A minibinder against a pentapeptide repeat protein

The binder covers a surface made mostly of loops near the N-terminus of a pentapeptide repeat-containing protein from Alphaproteobacteria. This surface mixes hydrophobic side chains, exposed backbone and some charged groups. All structures and binding effects here are computed, so however believable they seem, none has been measured.

Target sequence: MATGGKSGEPAILDGEDLRPIAGLAGAFLTAVSARRACLAGVDLGRAALQGAILEGADLRGASLRKADLRGANLAGANLGQADLREALLGPLTLKGDREKPMRLDRASLRFADLRDTALEGIDLDEADLHGARRDAPVSLAPETPPVDATEPDDSFEVDS

Starting binder, 90 residues: MKKTAKELAKELIDKLENKGEDVTAEELEEAADAYYEEIGISKPPEYEDSKEGKAAAYISTAKKLMENPDKLSPKIALKLLKAALSLIEQ

Predicted complex (target, then binder):
Amino acid sequence: MATGGKSGEPAILDGEDLRPIAGLAGAFLTAVSARRACLAGVDLGRAALQGAILEGADLRGASLRKADLRGANLAGANLGQADLREALLGPLTLKGDREKPMRLDRASLRFADLRDTALEGIDLDEADLHGARRDAPVSLAPETPPVDATEPDDSFEVDS
Amino acid sequence: MKKTAKELAKELIDKLENKGEDVTAEELEEAADAYYEEIGISKPPEYEDSKEGKAAAYISTAKKLMENPDKLSPKIALKLLKAALSLIEQ
Repeated sequence: MATGGKSGEPAILDGEDLRPIAGLAGAFLTAVSARRACLAGVDLGRAALQGAILEGADLRGASLRKADLRGANLAGANLGQADLREALLGPLTLKGDREKPMRLDRASLRFADLRDTALEGIDLDEADLHGARRDAPVSLAPETPPVDATEPDDSFEVDS
Repeated sequence: MKKTAKELAKELIDKLENKGEDVTAEELEEAADAYYEEIGISKPPEYEDSKEGKAAAYISTAKKLMENPDKLSPKIALKLLKAALSLIEQ
């Protein structure tokens, strides 16, 4: 039987099953420890999660819309199908010009919605992004014409 | 004479844990305000990489959970208050 707690930090929400909770939208959860917590489907929209420890947490289908995740440790977390639109991602600036990096090593973002996020400076190559929705590039490309390059063979066929 | 944030947090933990009573968002706001005053901050911080910033955030979240509580809210508020008190006492 494993006992909780690593050196020195309280295990506030580690391992908790929070799926029933309704009151975490907009919550101040900065630097909270929630390793391996179950937050699947939970509404964390607009939550302050800067520096939160979410290693191995289950966030499948959670709403993190407009949440502030800068500097959060999401290593190994499952964010499959999570709504991260407009979330703040990336490093967190600390006092004295120090930065706390966001960690995403081994995280899953499969089919997550990442539209309208600032992804600059985030190493997404360490995360699984299969099927994730991301902002389209600014479209300055010439319009590709329809491929219908003079092939009328899909027109009506004549019965004999 | 004002009660300290530590004294207020202990009273609120005792209500939740030992007396079977819920705490109000107003009581939690009082504890948060006391703590902001003690650490020299006039409003909730966006983020502090310090024990003080974490404690303030946890009390504020406990307050938020108890503004519209559901069945899990007192349990999580209690955990947050205990974590805040532990940080204050370090």

The binder engages through its third and fourth helices and neighboring loops. Each mutant is built on and compared with the baseline, the best design so far. Mutations always refer to the binder.

The first mutant, T61S+L72F, gives a predicted loss. In the baseline, Thr61 on helix 3 hydrogen-bonds to the backbone of target Phe28 and touches both it and Leu29, while Leu72 on helix 4 rests on target Leu18, Pro20 and Ile21. Serine removes a methyl group and phenylalanine adds bulk, but the mutant cannot be placed reliably, so the cause stays open.

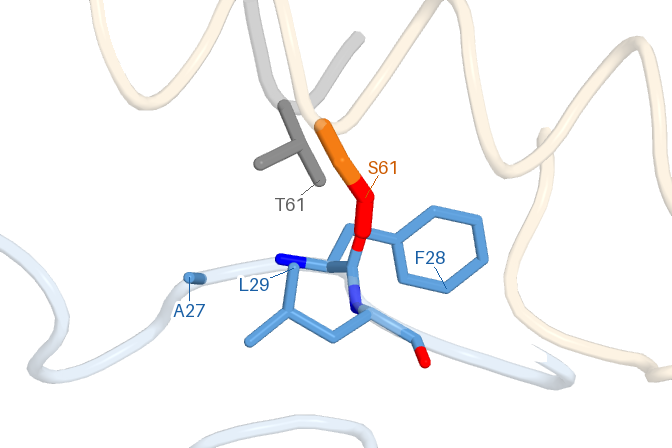
T61S beside target Ala27, Phe28 and Leu29, with the old side chain gray, the new one orange and the target's residues blue. Only one of the repeated predictions is pictured each time, with dashes for its possible hydrogen bonds; the description keeps to bonds found in a majority of the models.

With K64I+K75R, predicted affinity is about unchanged. Ile64 on helix 3 trades the lysine's hydrogen bond to the backbone of target Ala25 for packing against target Phe28. Arg75 on helix 4 stays positive and keeps the salt bridge to target Glu16. The exchanges may roughly cancel, and the baseline stands.

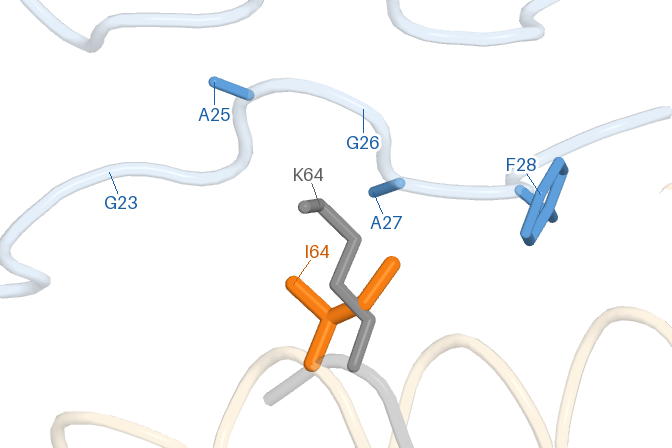
K64I with target Gly23, Ala25, Gly26, Ala27 and Phe28.

A57P+L72N+K79V brings a large predicted loss. No trustworthy complex emerges. Ala57 only grazed the target, but proline could distort helix 3. Val79 cannot form the lysine's salt bridge to target Glu16, and Asn72 puts a polar amide where leucine packed.

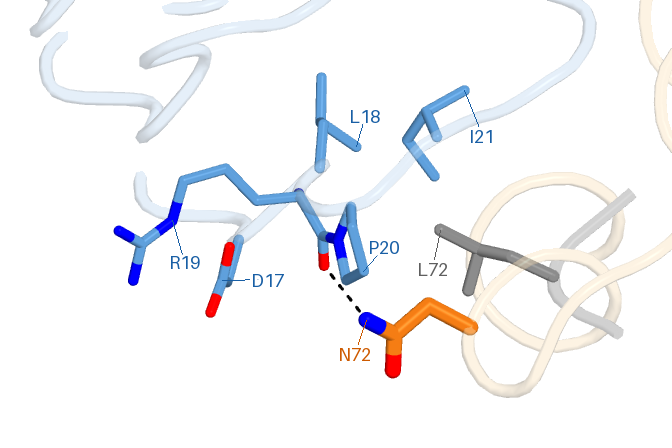
L72N near target Leu18, Pro20 and Ile21.

For E48R+L72F, predicted affinity falls sharply. Loop residue Glu48 paired with target Lys95, which arginine might repel, although there is no dependable pose to inspect. Both mutants containing Phe72 have lost ground, but neither tests it alone.

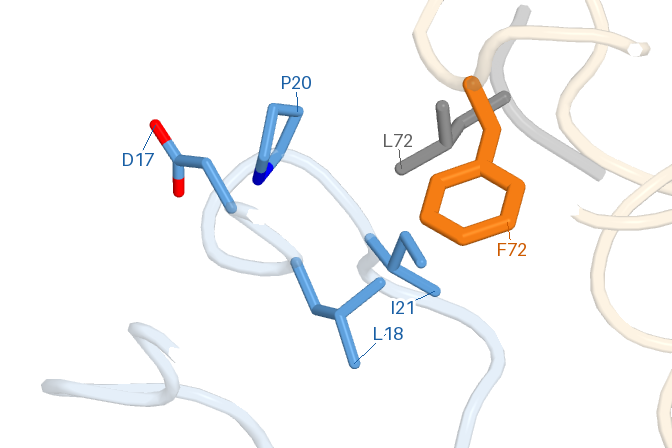
L72F alongside target Asp17, Leu18, Pro20 and Ile21.

E48Q+Y58W yields a predicted gain and becomes the baseline. Neutral Gln48 gives up the salt bridge to target Lys95, so that pair is evidently dispensable here. On helix 3, Trp58 keeps the tyrosine's contacts with target Ile12 and Val32, reaches Pro10 and hydrogen-bonds to the backbone of Thr30. The broader ring may help, though the mutations share the credit.

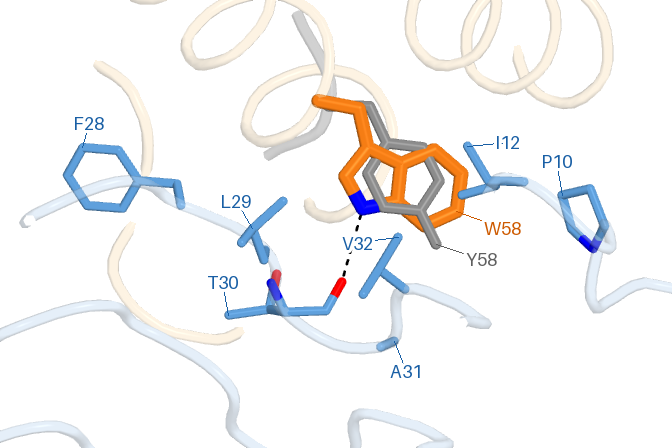
Y58W among target Pro10, Ile12, Thr30 and Val32.

The predicted effect of A57M+L65M+L72I is strongly negative. Met57 extends to target Thr30, but Met65 on helix 3 loses target Gly23 and Ile72 loses target Leu18. The binder's Asp70 also lets go of target Ile21 and Ala22, and its Asp49 of target Arg98. Even swaps among hydrophobic residues can apparently unsettle the fit.

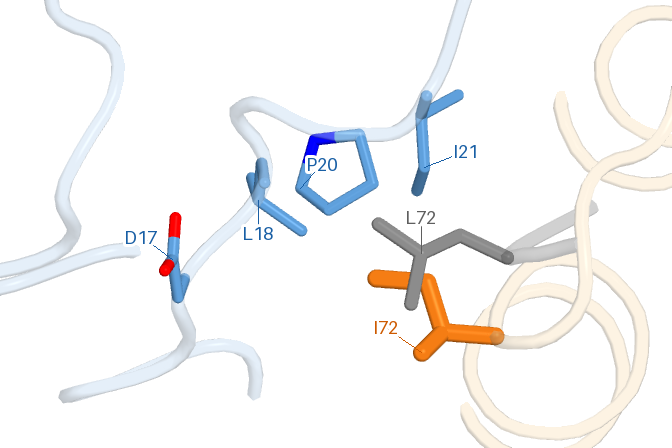
L72I next to target Leu18, Pro20 and Ile21.

D49Y+K54W+A57H+A83L is far inferior by the predicted score. Tyr49 removes the loop's charge partner for target Arg98. The other mutations enlarge helix residues that sat against target Ala31, Phe28, and Pro10 and Ile12, respectively. Crowding is plausible, but the pose is too uncertain to show it.

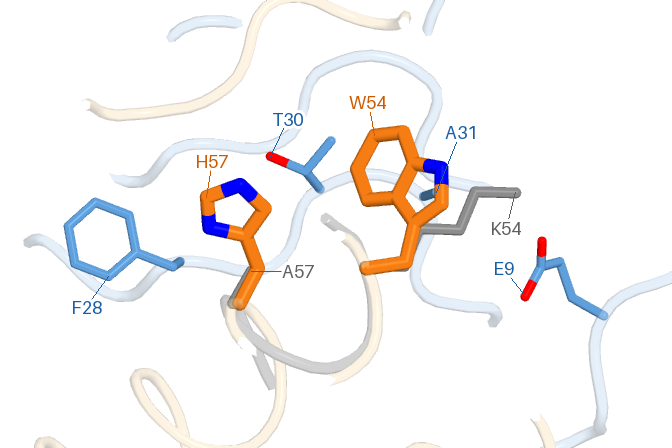
K54W and A57H with target Glu9, Phe28, Thr30 and Ala31.

Predicted affinity decreases steeply with L65V+D70F+K79M. Valine has less reach than the leucine that touched target Ile21, Gly23 and Leu24. Phe70 cannot reproduce aspartate's side-chain hydrogen bonding beside target Ala22, and Met79 has no charge for target Glu16. These are inferences from the old contacts, since the mutant finds no convincing placement.

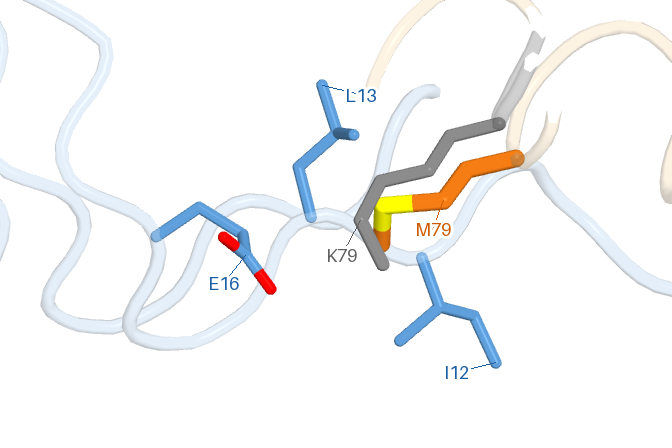
K79M near target Ile12, Leu13 and Glu16.

With K54I+A57G+W58Y, predicted affinity rises, and all three mutations are carried forward. Ile54 lies on target Thr30, whereas the lysine lay on Ala31. Gly57 largely withdraws from target Phe28. The restored Tyr58 packs against target Ile12 and Leu29 and hydrogen-bonds to the backbone of Thr30 and Val32. The best ring at position 58 may depend on its neighbors.

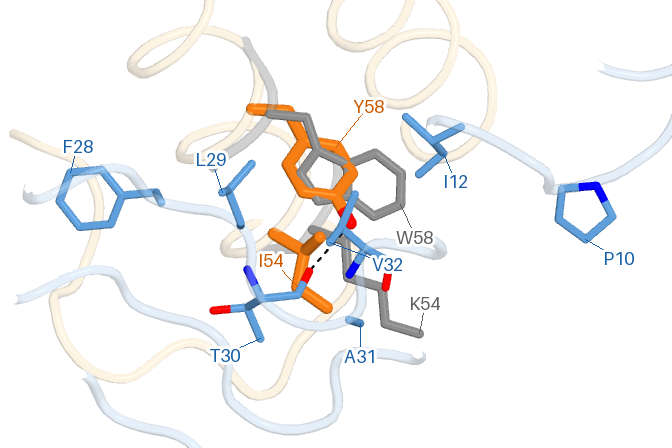
W58Y and K54I facing target Pro10, Ile12 and Phe28 through Val32.

Y58W+K75S produces a large predicted loss. Trp58 touches more of the target, adding Ala31, but lacks the hydrogen bond to Val32, and the binder's Ile54 slips off target Thr30. Ser75, short and neutral, abandons target Glu16. Since tryptophan was tolerated earlier, the missing salt bridge is a reasonable suspect, although the surroundings of the ring have changed too.

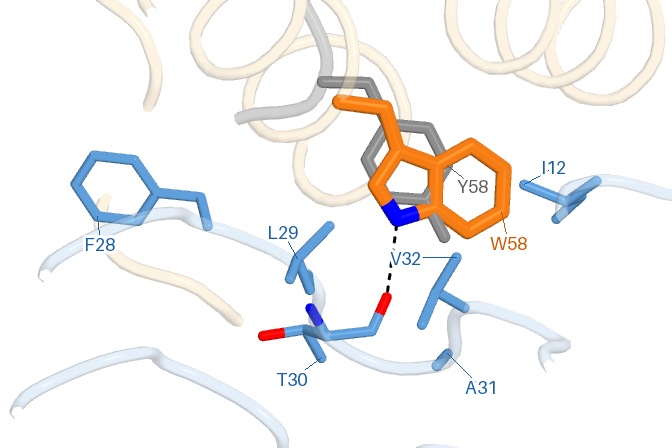
Y58W against target Ile12 and Phe28 through Val32.

Under S60G+L72G, predicted affinity decreases. Ser60 on helix 3 had only brushed target Phe28, and Gly60 makes no lasting contact. Gly72 gives up nearly all the leucine's packing, and the binder's Pro44, Ile54 and Thr61 lose contacts too. Glycine's flexibility may weaken both helices.

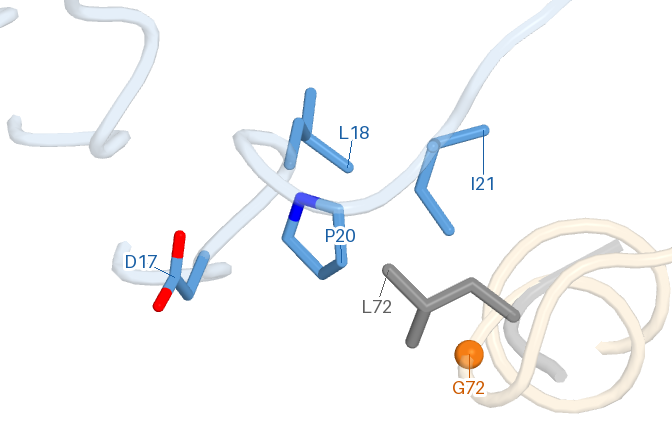
L72G beside target Leu18, Pro20 and Ile21.

Y47P+I54Y has a strongly negative predicted effect. Loop residue Tyr47 reached a target strand, packing on Leu92 and hydrogen-bonding to the backbone of Thr93. Pro47, with no hydrogen-bond donor, loses both. Tyr54 keeps target Thr30 and adds Ala31, which apparently does not compensate.

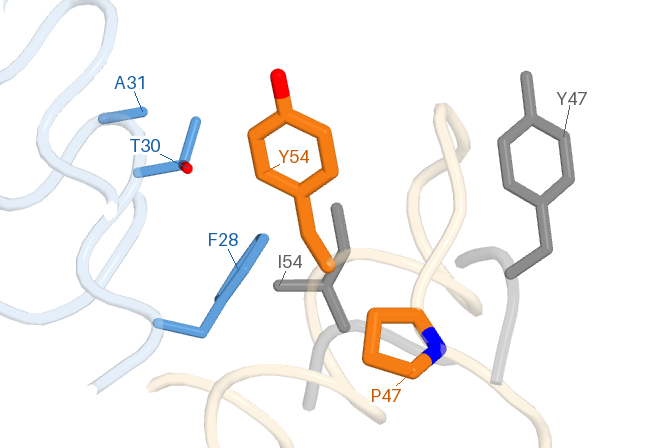
Y47P and I54Y with target Phe28, Thr30 and Ala31, the old binder superimposed on the new pose.

For P44V+L72E, predicted affinity increases, making this the baseline. Loop residue Val44 packs against target Phe28, as proline did. Glu72 surrenders the leucine's hydrophobic contacts and sits near the like-charged target Glu16, while the binder's Asp70 picks up target Pro20. The contacts do not explain the gain, but they show that position 72 need not be hydrophobic.

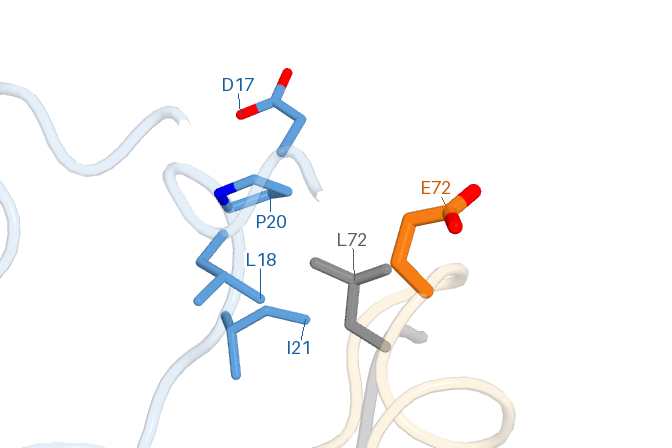
L72E near target Asp17, Leu18, Pro20 and Ile21.

Y47Q+S60A+D70T+Q90N is superior by the predicted score and takes over as the baseline. Gln47 hydrogen-bonds to the backbone of target Thr93, in a region the tyrosine had by now almost left. Ala60 sets its methyl against target Phe28. Thr70 keeps the packing on target Pro20 and adds a hydrogen bond to its backbone. At the binder's C-terminus, the shorter Asn90 bonds to the backbone of target Lys6 instead of Ser7. Several small improvements may be adding up.

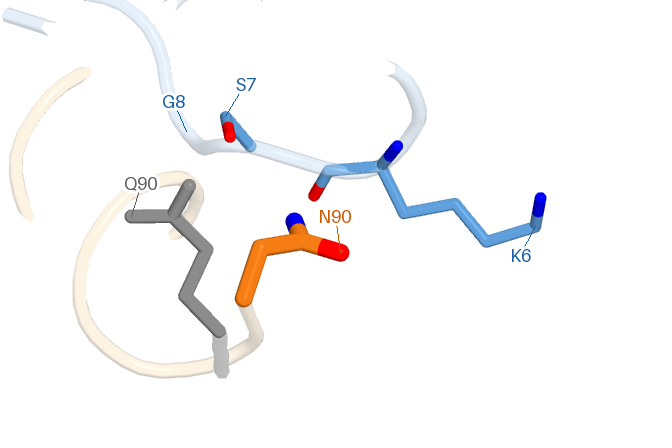
Q90N with target Lys6, Ser7 and Gly8.

With E72L+N90R, predicted affinity falls. Leu72 touches target Ile21 in place of the glutamate's Pro20, without recovering its original broad contact. Arg90 still lies along target Ser7 and Gly8 but loses the hydrogen bond to Lys6. An amide may suit this exposed backbone better, though the two mutations cannot be separated.

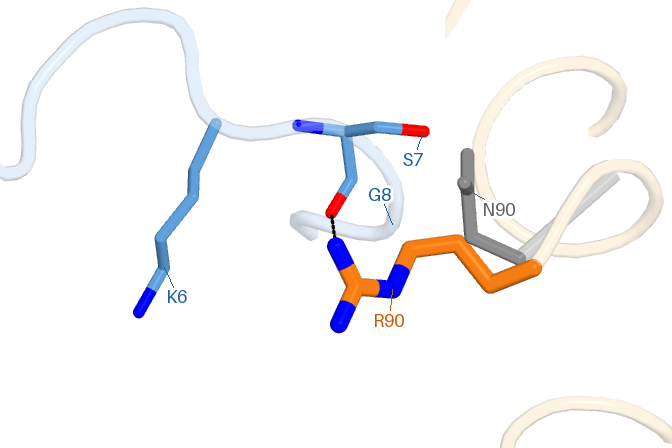
N90R along target Lys6, Ser7 and Gly8.

K75R+L80T+L87K+N90L gives a large predicted loss. Arg75 again holds target Glu16, and position 80 is marginal before and after. On helix 4, Lys87 loses the leucine's packing on target Gly8 and Glu9, while Leu90, unable to hydrogen-bond through its side chain, also disengages. Release of the target's N-terminal stretch is a likely contributor, along with lost contacts from the binder's Ile54 and Ala60.

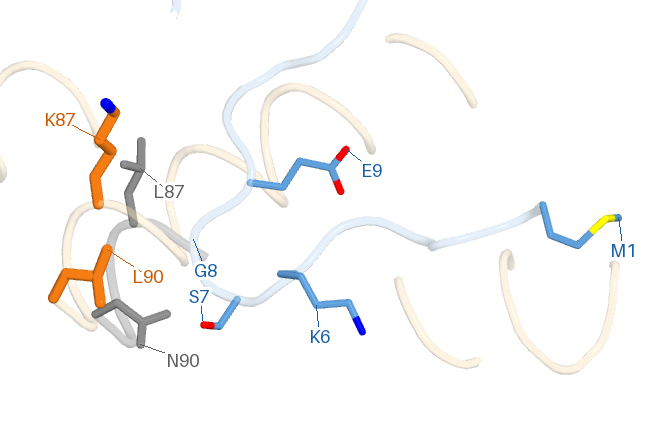
L87K and N90L near target Met1 and Lys6 through Glu9.

The best design overall is the baseline formed by Y47Q+S60A+D70T+Q90N. Relative to the start it carries P44V+Y47Q+E48Q+K54I+A57G+S60A+D70T+L72E+Q90N. Its predicted binding is far better, and its interface is modelled with confidence.

Final binder: MKKTAKELAKELIDKLENKGEDVTAEELEEAADAYYEEIGISKVPEQQDSKEGIAAGYIATAKKLMENPTKESPKIALKLLKAALSLIEN

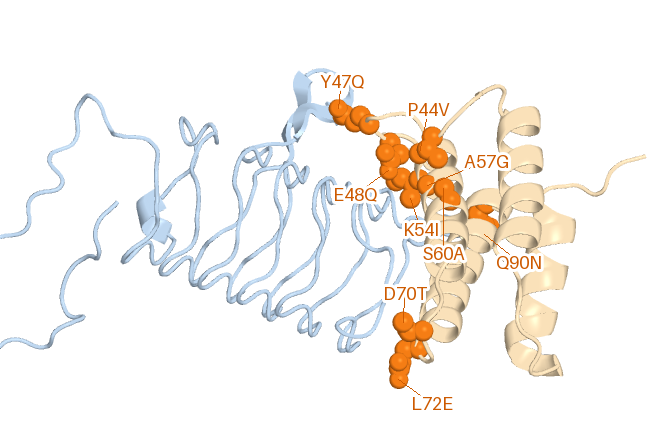
The whole final complex, with the target pale blue, the binder pale orange and side chains that differ from the start as orange spheres.

The predictions favor a binder that combines compact packing with hydrogen bonds to this target's exposed backbone. Helix 3 supplies an aromatic ring at position 58, here tyrosine, against target Pro10, Ala11, Leu29 and Val32, with Ile54 on target Thr30. Val44, Ala60 and Thr61 surround target Phe28, and position 57 stays small. Leu65 and Ile76 cover the hydrophobic stretch around target Ile21, while positive side chains at 75 and 79 meet target Glu16. At the edges, the predictions favor neutral polar residues: Gln47 for target Thr93, Gln48 for Thr30, Thr70 for Pro20 and Asn90 for Lys6, with the binder's Leu87 packing nearby.

They disfavor proline or bulk at 57, proline at 47, arginine at 48, phenylalanine or glycine at 72, loss of the positive charges facing target Glu16, and loss of the binder's C-terminal contacts. Because every mutant combines mutations, these preferences are inferred from combinations, and none is established for a single position.